User: An isoleucine on a helix, right beside an aspartate, marks the site on this HoxA-like transcriptional regulator from Halobacteria.

Target: MENSHEGNAGPTVLVVDDEQELADLYADYIEDRYTVLTAYSGPAALEKLSTDVDVVLLDRRMPELSGDEVLERIRASDADCRVVFVTAVDPGPDTIDLPFDDYLVKPVDRSTVVDAIERMLHRNTYDERLMEVVNLASRMATLESKMDIEELEDSDEYVALRKRLADLRSETGLDGLEDDIYSELTAEKMRVLLD

Starting nanobody: QVQLQESGGGLVQTGGSLRLSCKASGRTSSITNTAWSRQAPGKQREFVASINVDSGRAYYSGSVKGRFTVSRDNAKETVYLQMNDLKPEDSAVYYCAALVRSPVLSGYRFSSYWGRGTQVTVSS

Predicted complex (target, then binder):
């Protein structure tokens, strides 16, 4: 399967699934945004793996070489890519120790696939900043539970936390949360952490 | 979000026992599995044991089967790893991890959360 968007400067995604129609469907979902490679087997995936691949969408159950085995070989190599399982197989007893970056259970639609890729491409910066936002919000809530409005306004700690939180929201795009493709997942994480 | 805090690590002599604890906090109702993994210096992280939250069924790596027992106290949101007959090769940082299921528009997403680890050192 050829990438119809050669010359596109976007990140490279390798789609791996032995069900050819499904691999091609996922490629169609995302080819307008990324450079897309497809592989219909584990061995083909390893042949196409290069330092240029940023994200791998990987089925777990494939003949010859399973997705679990492909993942282990990726991690033993010099490849520095994110691996998202996209599979009908529910996690089993030792799945958590497999070194995947994300795990999606089929069926998945276009938005779910795109969201997973976007999380992988921004994960270190976005996730780190999101965790700091949550931590700052928690510290502010603690002070708010202990102080009235006059005490809060005079608290150097509270003022600094509020400023840092505002700066981080601007940096992460949380002020425009409703329009961000990550917004629903980010908001759910925030609600869970702040509740 | 789920936070995990391990405790119970330390120094123990060969043949001794330790019990590690992993306390979960936050939105723990979405946890499907809790696991223990370990990493010795210069080695890859390896699976030790896991427990399914709903069924209580436990699984063990071959290197620890028969010596280690994983268990869960649902009321305390705590998973334990009882380690008996410890050997120098069991020395490692032990990590607690939780597998969390989240619904998405079509299907489910699973994420892992990890603790900071606790050191276990077994002396000869």

How do they meet?

Expert: Every structure and binding verdict here comes from computation, not experiment. Numbering is sequential along each chain, not an antibody scheme. That isoleucine, the target's Ile96, touches binder Ala35, Ala97 and Leu99, while the target's Asp97 pairs with binder Ser37 and Arg45. The binder's CDR3 loop runs along the target strand from Asp102 to Val105.

User: Do the binder substitutions tyrosine 108 to proline and phenylalanine 110 to valine sacrifice binding strength?

Expert: Yes, the predicted loss is large, and no reliable pose emerges. These CDR3 residues form backbone hydrogen bonds with target Val105 and Tyr103, respectively. Proline lacks an amide hydrogen and valine offers less packing surface, so either could be responsible.

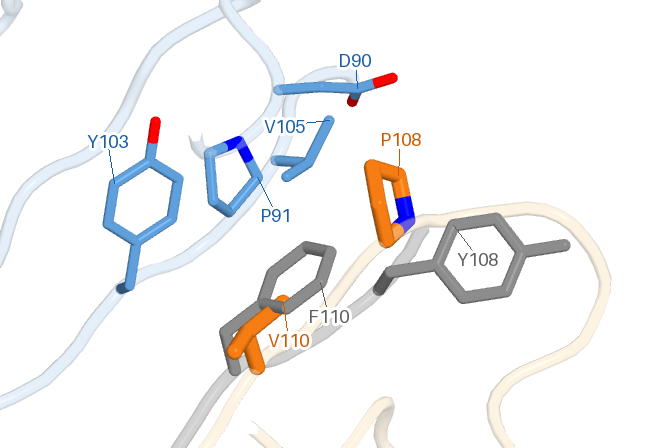
Tyrosine 108 to proline and phenylalanine 110 to valine near target Tyr103 and Val105, with old side chains gray, new ones orange and the target blue. Only one of the repeated predictions is pictured each time, with dashes for its possible hydrogen bonds; the description keeps to bonds found in a majority of the models.

User: How do arginine 109 to glutamine, phenylalanine 110 to isoleucine and serine 111 to lysine change affinity?

Expert: They probably lower it sharply, and the model finds no convincing placement. Glutamine cannot reproduce Arg109's salt bridge to target Asp102, and isoleucine lacks the ring that covers target Pro91, Tyr103 and Val105. Binder Ser111 only grazes the target. The effects cannot be separated.

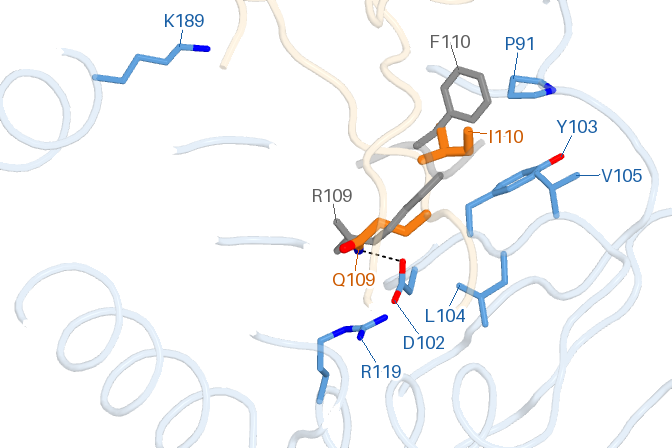
Arginine 109 to glutamine and phenylalanine 110 to isoleucine near target Asp102 and Tyr103.

User: Your verdict on glycine 107 to serine: tighter, looser or the same?

Expert: Much looser, by prediction, with no dependable pose. Binder Gly107 only brushes target Val105 and Pro107, so lost contacts explain little. The loop may need glycine's backbone freedom or small size.

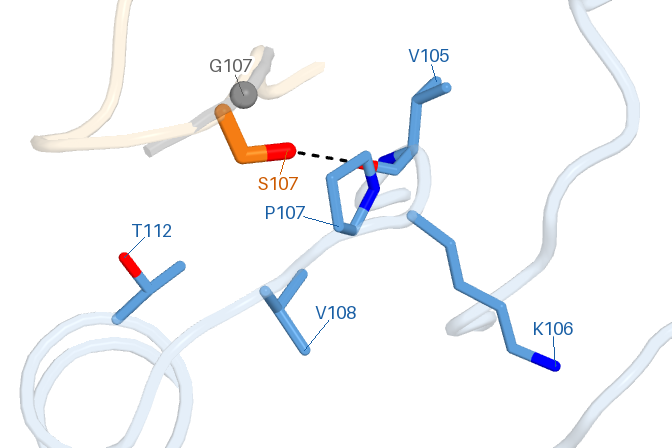
Glycine 107 to serine near target Val105 and Pro107.

User: Do serine 50 to leucine, alanine 98 to methionine and phenylalanine 110 to leucine improve binding?

Expert: No, predicted binding is far worse and the pose is unresolved. Leucine cannot make the hydrogen bond from CDR2's Ser50 to the backbone of target Pro93. Methionine adds bulk near target Ile96, and binder position 110 loses its ring. Any of these could matter.

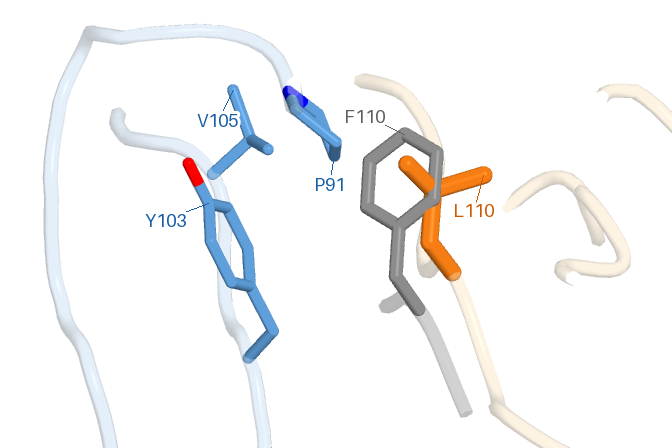
Phenylalanine 110 to leucine near target Pro91, Tyr103 and Val105.

User: Should the mutant with serine 106 to leucine and serine 112 to tyrosine bind worse than the incumbent, our best so far?

Expert: No, it is predicted to bind better and becomes the incumbent. Both CDR3 serines hardly reach the target. Leu106 now rests on target Pro107 and Asp109, while Tyr112 lies against target Thr95, Ile96 and Phe100 and hydrogen-bonds to Ile96's backbone. The added packing plausibly outweighs losses as the pose shifts, including binder Ser50's hydrogen bond.

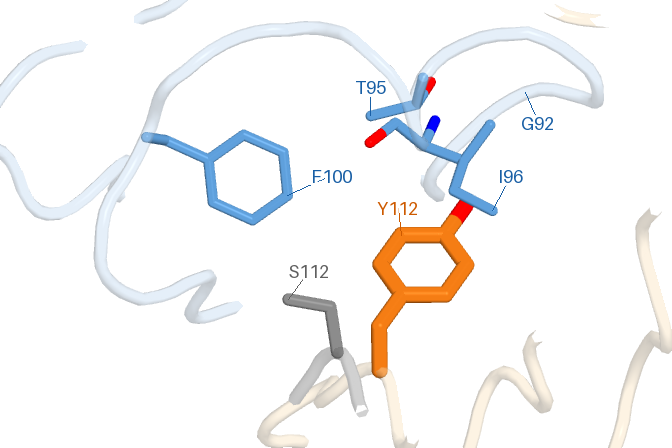
Serine 112 to tyrosine near target Thr95, Ile96 and Phe100.

User: Do leucine 99 to isoleucine and leucine 105 to alanine sacrifice binding strength?

Expert: No, predicted strength is about preserved, and the incumbent stays. In CDR3, Ile99 trades target Pro91 for Ile96, while Ala105 gives up packing on target Asp109. The pose moves and binder Arg45 loses its salt bridge, so gains and losses may cancel.

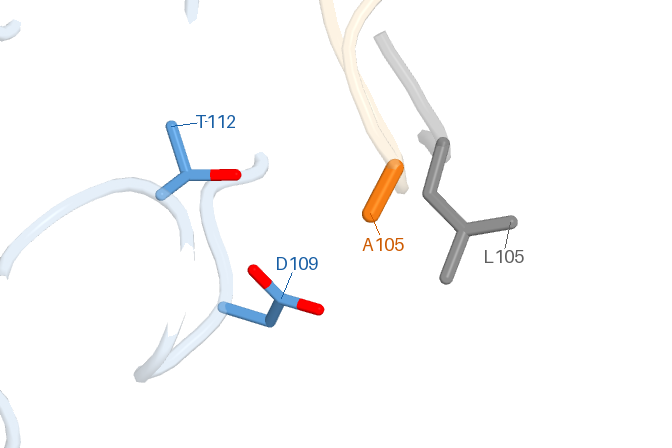
Leucine 105 to alanine near target Asp109 and Thr112.

User: How do threonine 32 to tyrosine, valine 104 to threonine and leucine 105 to alanine change affinity?

Expert: They probably raise it, and all three carry forward. CDR1 position 32 has no stable target contact either way, Thr104 touches target Thr112 as valine did, and Ala105 again withdraws from target Asp109. The shifted pose brings binder Phe47 onto target Ile96, but the contacts do not identify which substitution helps.

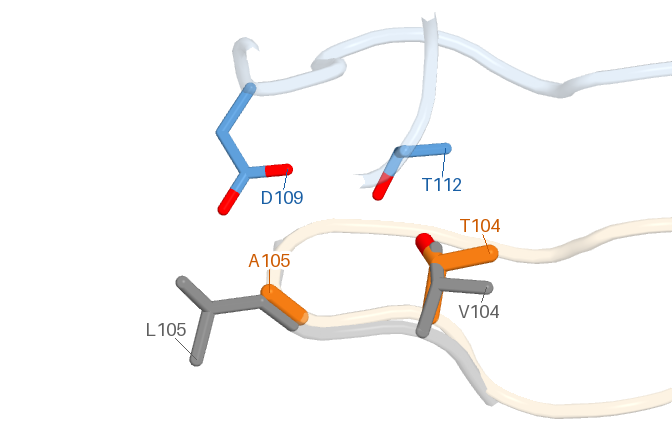
Valine 104 to threonine and leucine 105 to alanine near target Asp109 and Thr112.

User: Tighter, looser or the same with leucine 106 to proline, arginine 109 to glutamate and phenylalanine 110 to glutamate?

Expert: Far looser in the prediction, with no credible pose. One glutamate would face target Asp102 with like charge, and the other would put charge on the nonpolar patch around target Pro91 and Val105. Proline also constrains the loop, so the cause is unclear.

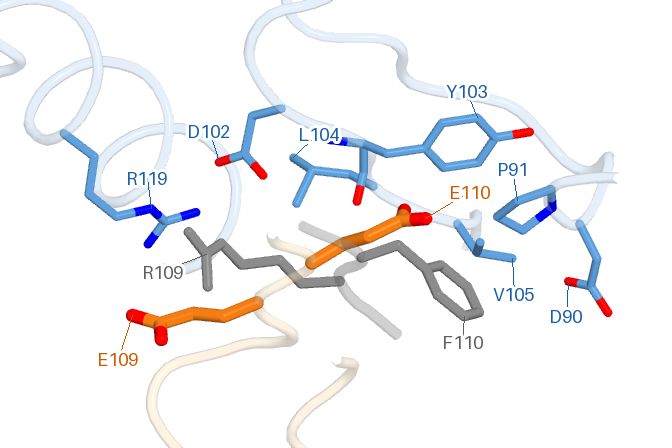
Arginine 109 and phenylalanine 110, each to glutamate, near target Asp102 and Val105.

User: Do tyrosine 108 to phenylalanine and arginine 109 to lysine improve binding?

Expert: No, computed binding is much worse. Phe108 keeps the backbone bond to target Val105 but stops packing on it. Lys109 loses the salt bridge to target Asp102 yet stays near the positive target Arg119. Keeping the ring and charge appears insufficient, though neither substitution is isolated.

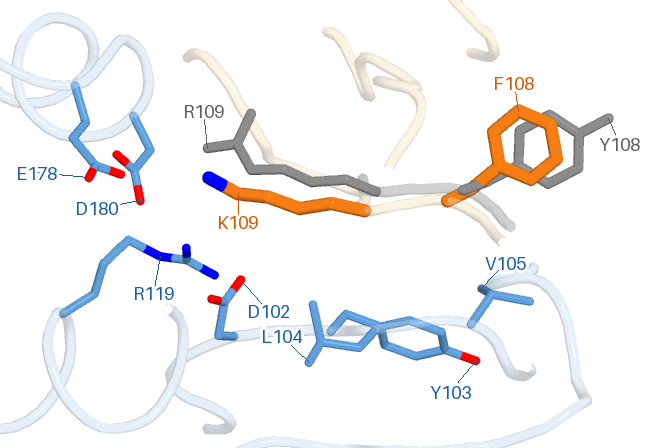
Tyrosine 108 to phenylalanine and arginine 109 to lysine near target Asp102, Val105 and Arg119.

User: Should leucine 106 to proline alone bind worse than the incumbent?

Expert: Yes, it is expected to be worse. Proline still touches target Pro107 and Asp109, and the shifted pose even adds polar contacts, such as binder Arg45 with target Asp195. Contacts do not explain the drop, though backbone strain might.

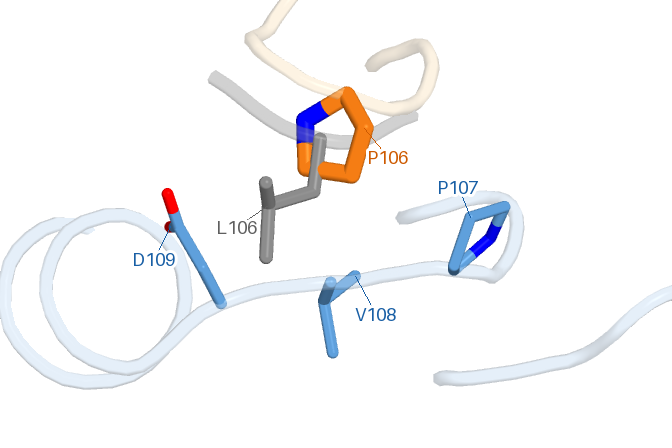
Leucine 106 to proline near target Pro107 and Asp109.

User: Does threonine 104 to serine sacrifice binding strength?

Expert: Yes, heavily, according to the model, which no longer settles on a pose. Threonine and the earlier valine both pack on target Thr112. Serine keeps only the hydroxyl, suggesting that the branched shape matters.

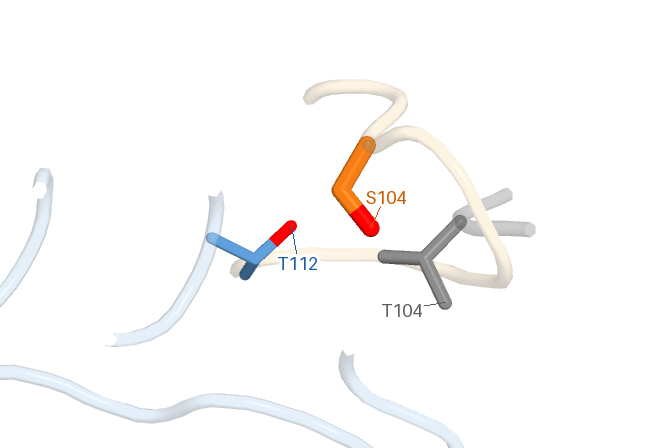
Threonine 104 to serine near target Thr112.

User: How do leucine 106 to serine, arginine 109 to leucine and tyrosine 112 to phenylalanine change affinity?

Expert: They probably lower it greatly, leaving no trustworthy pose. Together they remove the bulk against target Pro107, the charge facing target Asp102 and the hydroxyl near target Ile96. Their individual shares are unknown.

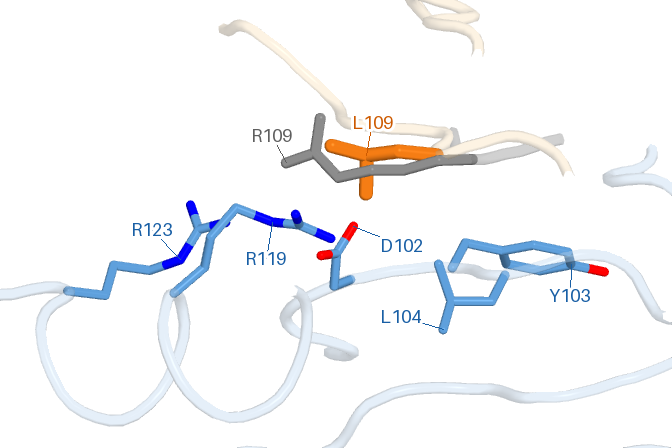
Arginine 109 to leucine near target Asp102, Leu104 and Arg119.

User: What is the verdict on leucine 106 to tryptophan?

Expert: Looser, as modelled. Tryptophan reaches the same target residues, Pro107 and Asp109, but the pose shifts. Its extra bulk finds no new partner and may fit less well.

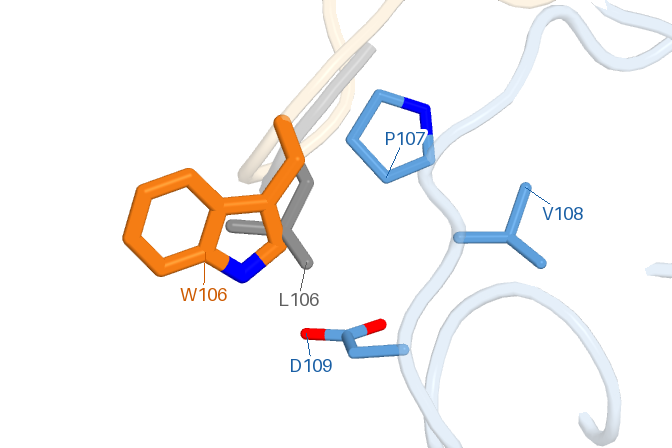
Leucine 106 to tryptophan near target Pro107 and Asp109.

User: Does leucine 106 to serine alone improve binding?

Expert: No, predicted binding is far worse. The pose moves, and a hydrogen bond to the backbone of target Pro107 replaces packing on Pro107 and Asp109. This reversal suggests leucine contributed to the earlier gain alongside binder Tyr112.

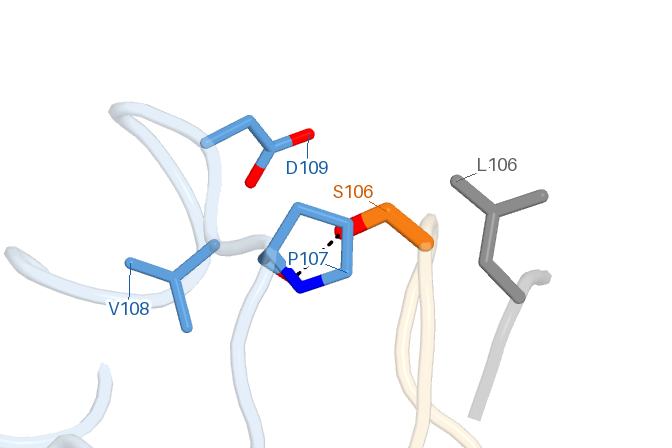
Leucine 106 to serine near target Pro107 and Asp109.

User: Should tyrosine 108 to leucine with arginine 109 to tyrosine bind worse than the incumbent?

Expert: Yes, far worse by prediction, with no clear placement. The mutant gives up both the ring against target Val105 and the charge that pairs with target Asp102, and either loss could unseat CDR3.

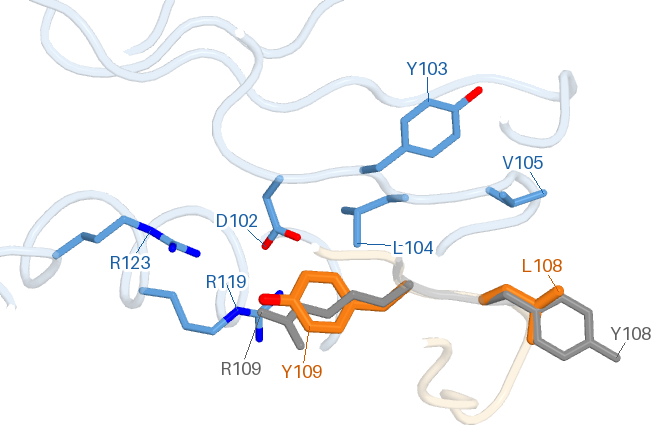
Tyrosine 108 to leucine and arginine 109 to tyrosine near target Asp102 and Val105.

User: Does leucine 99 to isoleucine alone sacrifice binding strength?

Expert: No, predicted strength improves, making this the incumbent. Ile99 again moves from target Pro91 to Ile96, which its branching may suit. Binder Arg27 gains a salt bridge to target Glu132, binder Tyr108 meets target Arg139, and binder Tyr112 switches its hydrogen bond to target Thr95. The earlier neutral pairing suggests the benefit depends on surrounding residues.

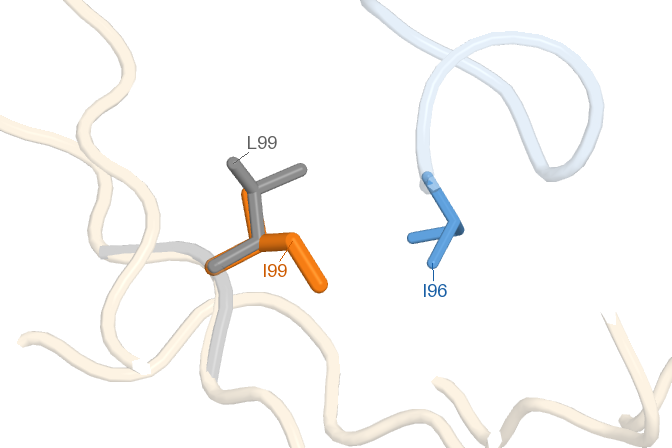
Leucine 99 to isoleucine near target Ile96.

User: How does proline 103 to leucine change affinity?

Expert: It probably lowers it a great deal. Leucine keeps this CDR3 proline's contacts with target Glu132, Asn135 and Leu136 and adds a backbone bond, though binder Tyr108 leaves target Arg139. That hardly explains so large a drop; proline's rigidity may be what counts.

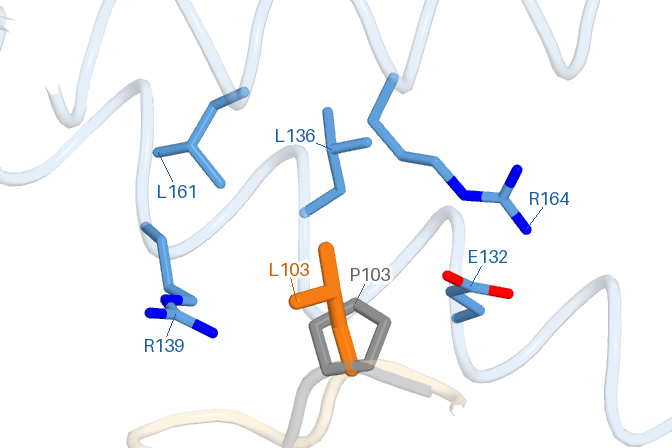
Proline 103 to leucine near target Glu132, Leu136 and Arg139.

User: And proline 103 to glutamine: tighter, looser or the same?

Expert: Looser, the model predicts. Glutamine holds no lasting target contact. As the pose shifts, binder Arg27 loses target Arg129 and Glu132, and binder Gly107 loses target Arg139. This too fits proline shaping the loop.

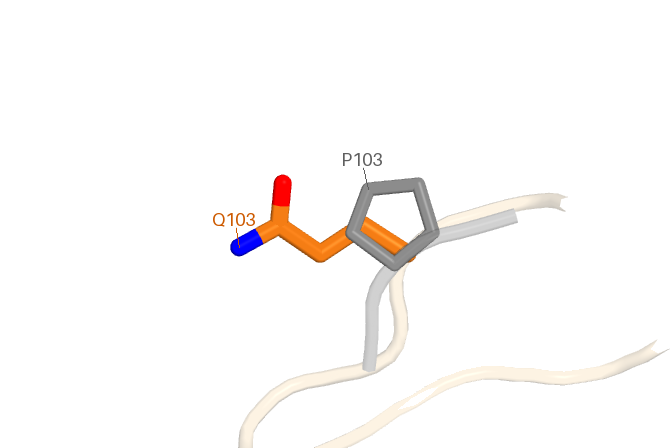
Proline 103 to glutamine, with no target residue close enough to draw.

User: Which design comes out best?

Expert: The one carrying Tyr32, Ile99, Thr104, Ala105, Leu106 and Tyr112. It has a confidently modelled interface and is predicted to bind far better than the start.

Final sequence: QVQLQESGGGLVQTGGSLRLSCKASGRTSSIYNTAWSRQAPGKQREFVASINVDSGRAYYSGSVKGRFTVSRDNAKETVYLQMNDLKPEDSAVYYCAAIVRSPTALGYRFSYYWGRGTQVTVSS

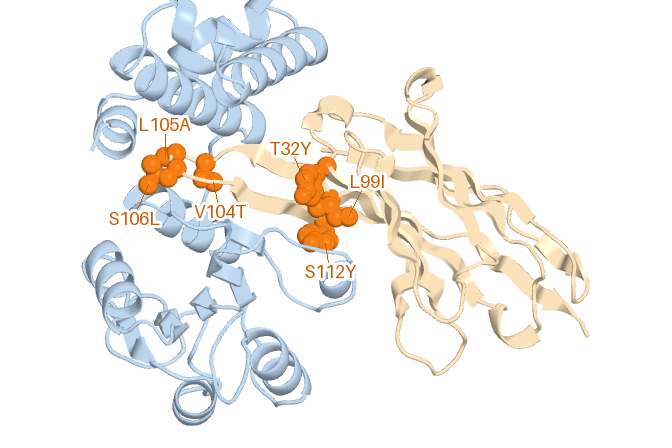
The final complex, with the target pale blue, the binder pale orange and side chains that differ from the start as orange spheres.

User: What does this target want from a binder?

Expert: The predictions favor nonpolar and aromatic cover around target Ile96, from binder Phe47, Ile99 and Tyr112, with binder Ser37 and Arg45 meeting target Asp97. Along the target strand they favor backbone pairing through binder Tyr108 and Phe110, with Arg109 bridging to target Asp102. Every mutant altering those three fares far worse, although none is changed alone.

Single substitutions give firmer guidance within the binder: rigid proline at 103, a small branched side chain at 104, leucine's moderate nonpolar bulk at 106 and glycine at 107. The predictions argue against serine at 104, 106 or 107, proline or tryptophan at 106, and trading Pro103 for a longer, flexible side chain.